# Recognizing a charged helix on an archaeal Lrp/AsnC regulator

A glutamate projects from a helix of the target, an archaeal Lrp/AsnC family transcriptional regulator, into a cluster of hydrogen-bonding serines on an antibody Fv. All structures and binding effects described here are computed predictions, with no experimental measurement behind them.

Target sequence: MKVFFLIKTETGKMEEVCERLEKLKEITSTCMTYGRWDVVAEGEFKNLDAINRFLEKDMIKVTGINRSNTLIEAQ

Starting Fv: VH: EVQLLESGGGLVQPGGSLRLSCAASGLTLSDYSLTWVRQAPGKGLEWVSGIYSSTGRTYYADSVKGRFTISRDNSKNTLYLQMNSLRAEDTAVYYCAKKDKKNGEGFYWGQGTLVTVSS VL: DIQMTQSPSSLSASVGDRVTITCRSSQGVDNNLAWYQQKPEKAPQSLIYAADTLSSGVPSRFSGSGSGTDFTLTISNLQPEDFATYYCQQYDSEPWTFGGGTKVEIK

Backbone model:
Amino acid sequence: MKVFFLIKTETGKMEEVCERLEKLKEITSTCMTYGRWDVVAEGEFKNLDAINRFLEKDMIKVTGINRSNTLIEAQ
Amino acid sequence: EVQLLESGGGLVQPGGSLRLSCAASGLTLSDYSLTWVRQAPGKGLEWVSGIYSSTGRTYYADSVKGRFTISRDNSKNTLYLQMNSLRAEDTAVYYCAKKDKKNGEGFYWGQGTLVTVSS
Amino acid sequence: DIQMTQSPSSLSASVGDRVTITCRSSQGVDNNLAWYQQKPEKAPQSLIYAADTLSSGVPSRFSGSGSGTDFTLTISNLQPEDFATYYCQQYDSEPWTFGGGTKVEIK
């Protein structure tokens, strides 16, 4: 299932967060954005449990993230 | 079918310049982080330079910093390595490589192009 | 720079053997570690990424383990086509660095 992570970073951390996320095996693309969110990441996951494990074990290790919002692709 | 094809290698004198190309087919290069890796004859692998897909930021090994420039031309779907002020120790096979994350395939390598720096 | 130390530098083994190659980083690299196989006069090929994830098309007799600083590539049931040099590489921090390689020779 395809998942989007909308990320607000600490000031000056957009590039670092983006590049860190890019290295994670579940993350298929990342980009920096202007507006409400600073980084948008796309990932591929088997199921909801895999998403939860990723958030708890991998995403949490990425320094410079102030908040994230998780959207699962409809359909 | 995905392919990375390096070209532009050859014999050059010390202090000379070469531009290596890595032409991609079956994929859009700007979607991937890209690297140049080299291997001197009979030696191990050495990372040379990279560019992050997400930020476009470029990185260089200390041994080539200031002399080599990585770039890409999205309209030609081609990665470049401009090599200036070449030295004998730059003699190697140069590979381009990409990280494939969409299908969990790991890193994909081209076939390489030989650069020989000799008088 | 993060130094990657592979051991052994070479080994000889028989078909059917279980072979273990280790890779140690001078700093923590999390699971940002890859393994490559290179046959003579060929480009390297990806075996493993994220420390333990097999690349597509790689036989299941290859496995990776470890995190942080200590990593292992294991080849169970060694085959004649596994004669090659194996490299580890960290991609946690620039510059990305390779181990010195392990040459596996068939007895």

The glutamate is target E22, and its partners are heavy S33, S53 and S54. The same target helix carries E15, E19, R20 and K23, and leads into a loop containing K25. The heavy chain faces the acidic residues, while the light chain mainly meets the basic ones. Antibody residues are labelled heavy or light and numbered sequentially along each chain. Each design is compared with the parent sequence, the best one so far.

## CDR-H2 at the acidic face

For this binder, heavy T55L is predicted to hinder binding severely. The threonine lies against target E15, C18, E19 and M32 and hydrogen-bonds to E19. Leucine is larger and lacks the hydroxyl, but the mutant has no reliable pose to show which difference matters.

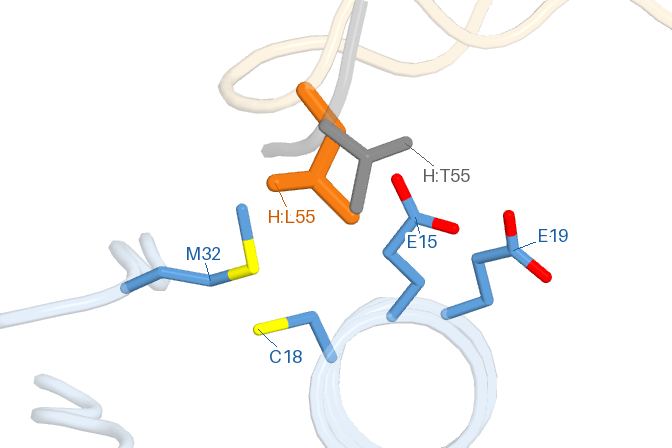
Heavy T55L beside target E15, C18, E19 and M32, with the old side chain gray, the new one orange and target residues blue. Dashes in these pictures mark polar contacts in a single prediction; the description keeps to bonds found in a majority of the models.

When heavy S54Y is introduced into the parent sequence, modelled binding is greatly weakened. Serine bonds to target E22 through both backbone and side chain, and touches target T30. The tyrosine design cannot be placed with confidence, perhaps because a ring is too large for this niche.

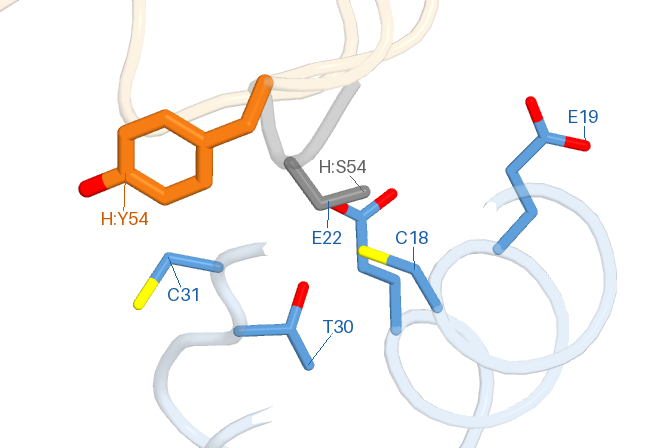
Heavy S54Y near target E22, T30 and C31.

## CDR-H3 and CDR-H2 around target E22

Per the model, heavy K101L probably enhances recognition of the target. The CDR-H3 lysine bonds to the backbone of target E22 and rests on T28, whereas leucine lies against target K25. Heavy K99 now takes up the backbone bond and forms a salt bridge with target E22, which heavy Y52 also contacts. The benefit may therefore come partly from the neighbors. This design becomes the parent sequence.

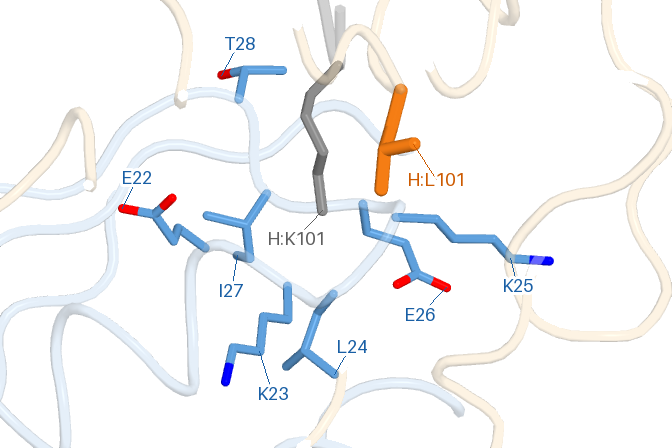
Heavy K101L beside target E22, K25 and T28.

In this new background, heavy S54Y is predicted to hinder binding severely. Tyrosine keeps the backbone bond to target E22, lies along T30, C31 and M32, and bonds to the M32 backbone. However, the serine hydroxyl's bond to target E22 is gone, as are the heavy K99 salt bridge and the contact of heavy T55 with target M32. The added contacts apparently cannot repay these losses.

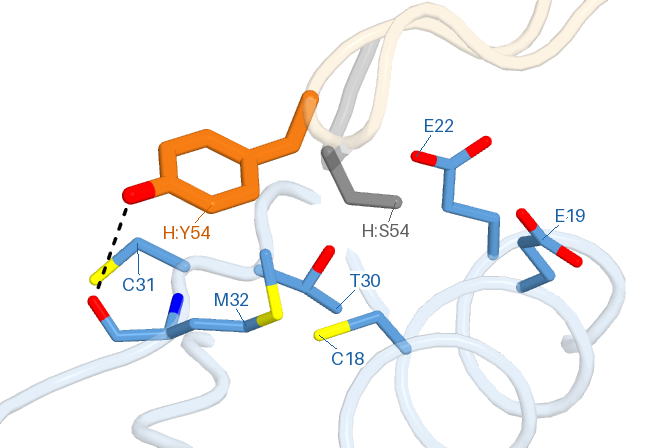
Heavy S54Y with target E22, T30, C31 and M32.

## CDR-H2 along target E15, E19 and K23

When heavy R57N enters the parent sequence, predicted binding improves. Arginine's salt bridge with target E19 gives way to hydrogen bonds from asparagine to both E15 and E19. Heavy Y59 also engages target E19, and the heavy S53 backbone bonds to E22, although heavy K99 loses its salt bridge. A short amide seems to suit this polar network better than a long, flexible cation. The mutation is carried forward.

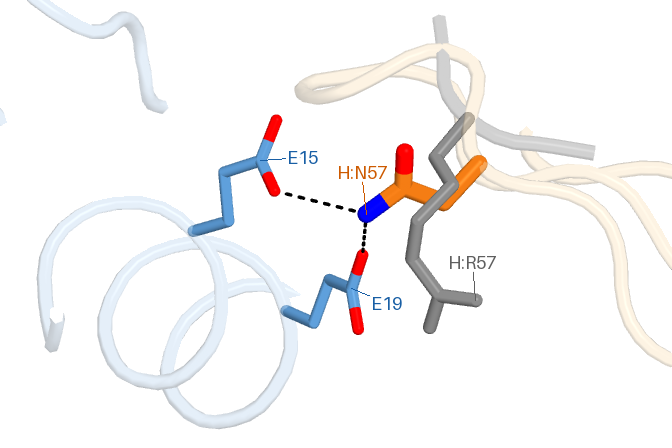
Heavy R57N facing target E15 and E19.

Per the model, heavy Y52G probably impairs recognition greatly. The tyrosine spans target E19 and K23 and hydrogen-bonds to K23. Glycine removes that entire side chain, and no dependable pose emerges.

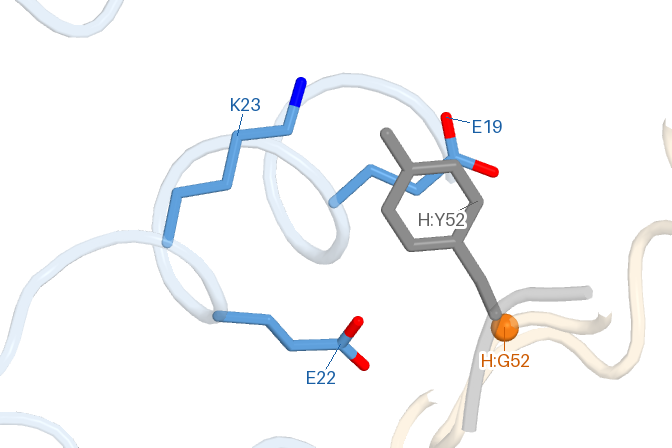
Heavy Y52G beside target E19, E22 and K23.

Heavy T55Q is expected to hinder binding badly. Glutamine could in principle replace threonine's hydrogen bond to target E19, yet the design finds no trustworthy placement. Polarity alone seems insufficient in the space between target E15, E19 and M32.

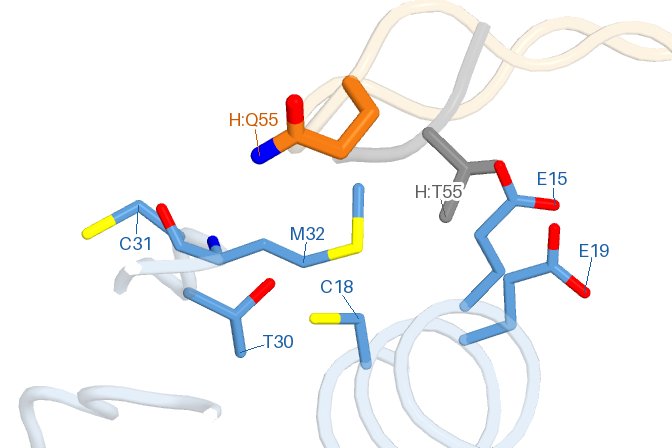
Heavy T55Q among target E15, C18, E19 and M32.

With heavy Y52Q in the parent sequence, computed binding is much weaker. Glutamine can hydrogen-bond but lacks the broad ring that covers target E19 and K23. The pose is uncertain, so lost packing is only a plausible explanation.

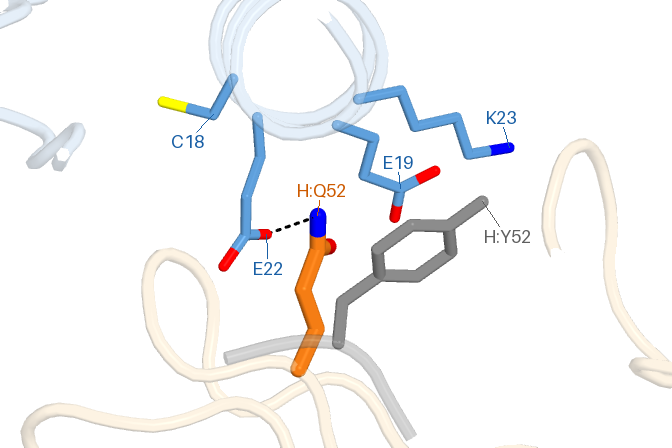
Heavy Y52Q near target E19, E22 and K23.

According to the model, heavy T55H probably impairs recognition sharply. Histidine reproduces threonine's contacts with target E15, E19 and M32, including the hydrogen bond. Nearby, heavy N57 loses its bond to target E19, which may reflect crowding by the ring. The contacts do not fully explain so large a penalty.

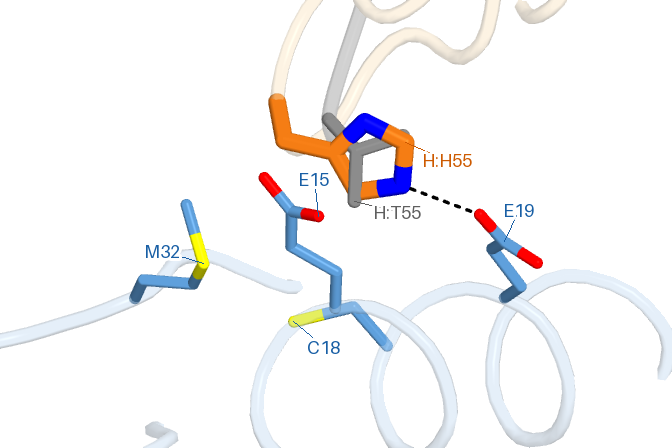
Heavy T55H among target E15, C18, E19 and M32.

For this binder, heavy Y52N is predicted to hinder binding. Asparagine still touches target E19 but no longer reaches K23. Heavy S53 and S54 also give up hydrogen bonds to target E22, and a restored heavy K99 salt bridge appears not to compensate.

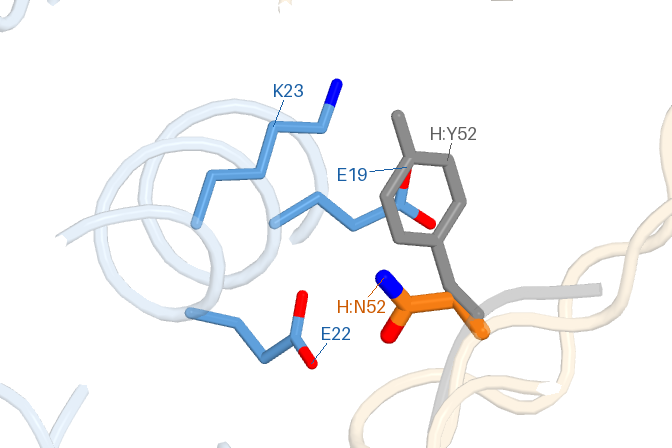
Heavy Y52N beside target E19, E22 and K23.

## CDR-H3 at the loop beyond the helix

When heavy L101N is introduced, modelled binding is improved. Asparagine retains leucine's contact with target K25 and adds hydrogen bonds to the backbone of target L24 and I27. Heavy K99 shifts its backbone partner from target E22 to K23. The amide probably satisfies exposed main-chain groups in the loop, which leucine cannot do. This design becomes the parent sequence.

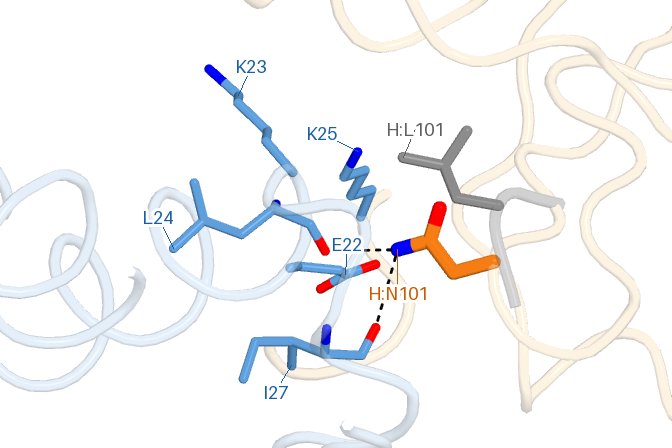
Heavy L101N alongside target L24, K25 and I27.

## CDR-H2 across helix and strand

Per the model, heavy S54Y probably impairs recognition in this parent sequence too. Tyrosine again lies along target T30, C31 and M32, and heavy T55 again loses M32. Here both the backbone and side-chain bonds to target E22 disappear, suggesting that reaching the strand costs the loop part of its hold on the helix.

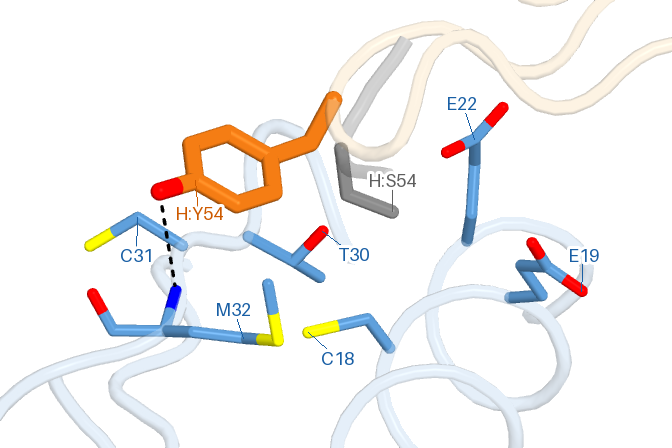
Heavy S54Y with target C18, E22, T30, C31 and M32.

Heavy N57Y is predicted to hinder binding strongly. Tyrosine bonds to target E15 and rests against it, but abandons E19. Since arginine engages only target E19, asparagine's advantage may lie in bridging the glutamates.

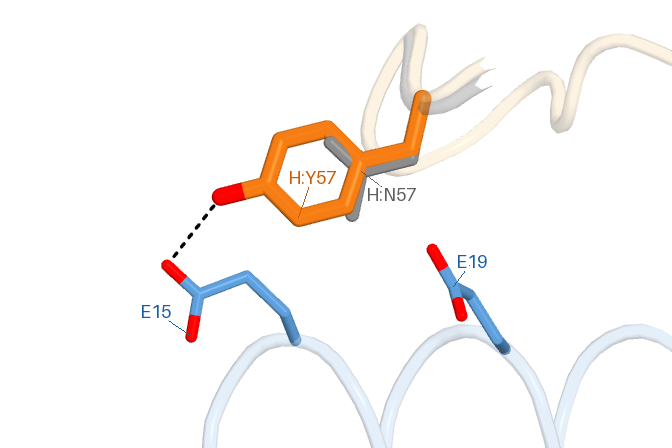
Heavy N57Y facing target E15 and E19.

When heavy Y52K is placed in the parent sequence, computed binding falls steeply. Lysine touches target E19 and E22 without forming a salt bridge, and tyrosine's contacts with K23 vanish. Light Y91 also loses target K23, and light D92 loses target R20. The ring at heavy position 52 may thus help to seat both chains.

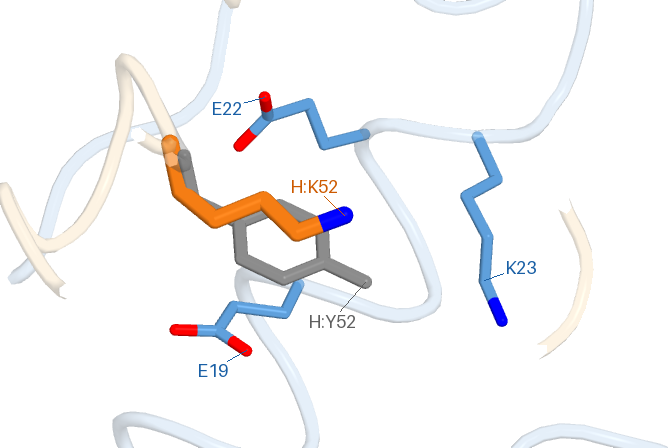
Heavy Y52K beside target E19, E22 and K23.

The model indicates that heavy Y52D probably impairs recognition severely. No reliable pose results, but aspartate would remove the ring and bring a negative charge close to target E19 and E22.

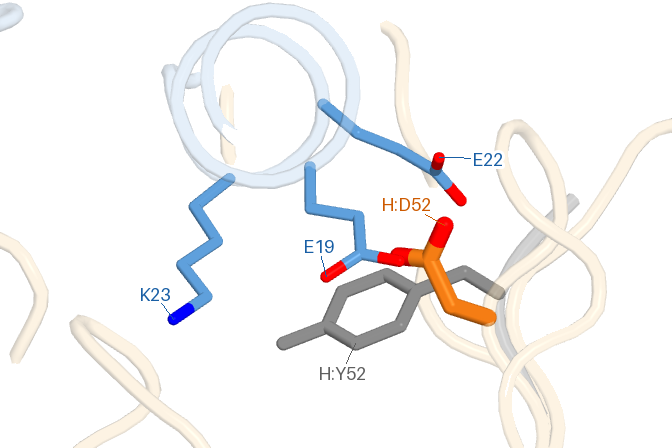
Heavy Y52D laid onto the parent sequence's pose, with target E19, E22 and K23.

## CDR-L2 near target K25

For this binder, light D52E is predicted to be essentially binding-neutral. Aspartate only grazes target K25, and glutamate makes no lasting target contact. The position appears peripheral, and the parent sequence is retained.

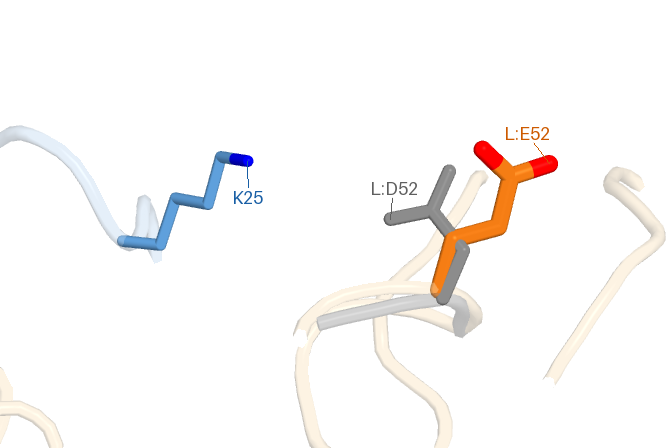
Light D52E near target K25.

## The interface as a whole

The best design carries heavy R57N and heavy K101N, the latter reached by way of leucine. It is predicted to bind far better than the starting Fv, and its interface is modelled with confidence.

Final Fv: VH: EVQLLESGGGLVQPGGSLRLSCAASGLTLSDYSLTWVRQAPGKGLEWVSGIYSSTGNTYYADSVKGRFTISRDNSKNTLYLQMNSLRAEDTAVYYCAKKDNKNGEGFYWGQGTLVTVSS VL: DIQMTQSPSSLSASVGDRVTITCRSSQGVDNNLAWYQQKPEKAPQSLIYAADTLSSGVPSRFSGSGSGTDFTLTISNLQPEDFATYYCQQYDSEPWTFGGGTKVEIK

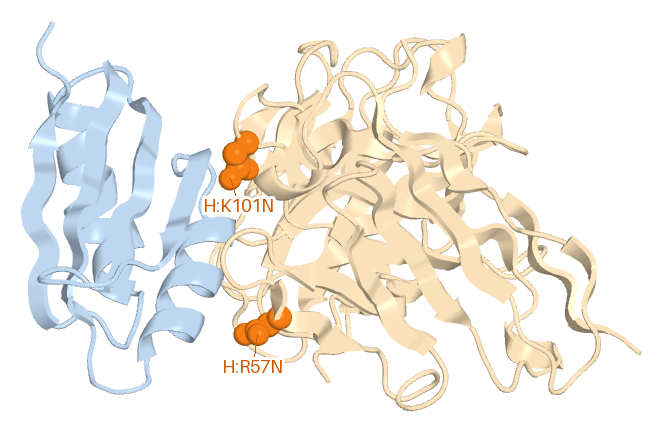
The final complex, with the target pale blue, the binder pale orange and side chains that differ from the start as orange spheres.

The predictions favor a binder that meets this target's acidic face with closely fitted, neutral hydrogen-bonding groups. In the heavy chain, that means tyrosine at 52 to span target E19 and K23, serine at 54 to hold target E22 alongside heavy S33 and S53, and a compact threonine at 55 beside target E19. Asparagine is favored at heavy 57 to bridge target E15 and E19, and at heavy 101 to bond to the target loop's backbone. Light Y49, A50 and T53 surround target K25, while light Y91 and D92 cover target K23 and R20, although these light positions remain untested.

The predictions disfavor giving up the ring at heavy 52, enlarging heavy 54 or 55, and placing tyrosine at heavy 57. Neither an opposite charge nor a broader contact surface is expected to help if it disturbs the network around target E19, E22 and K23.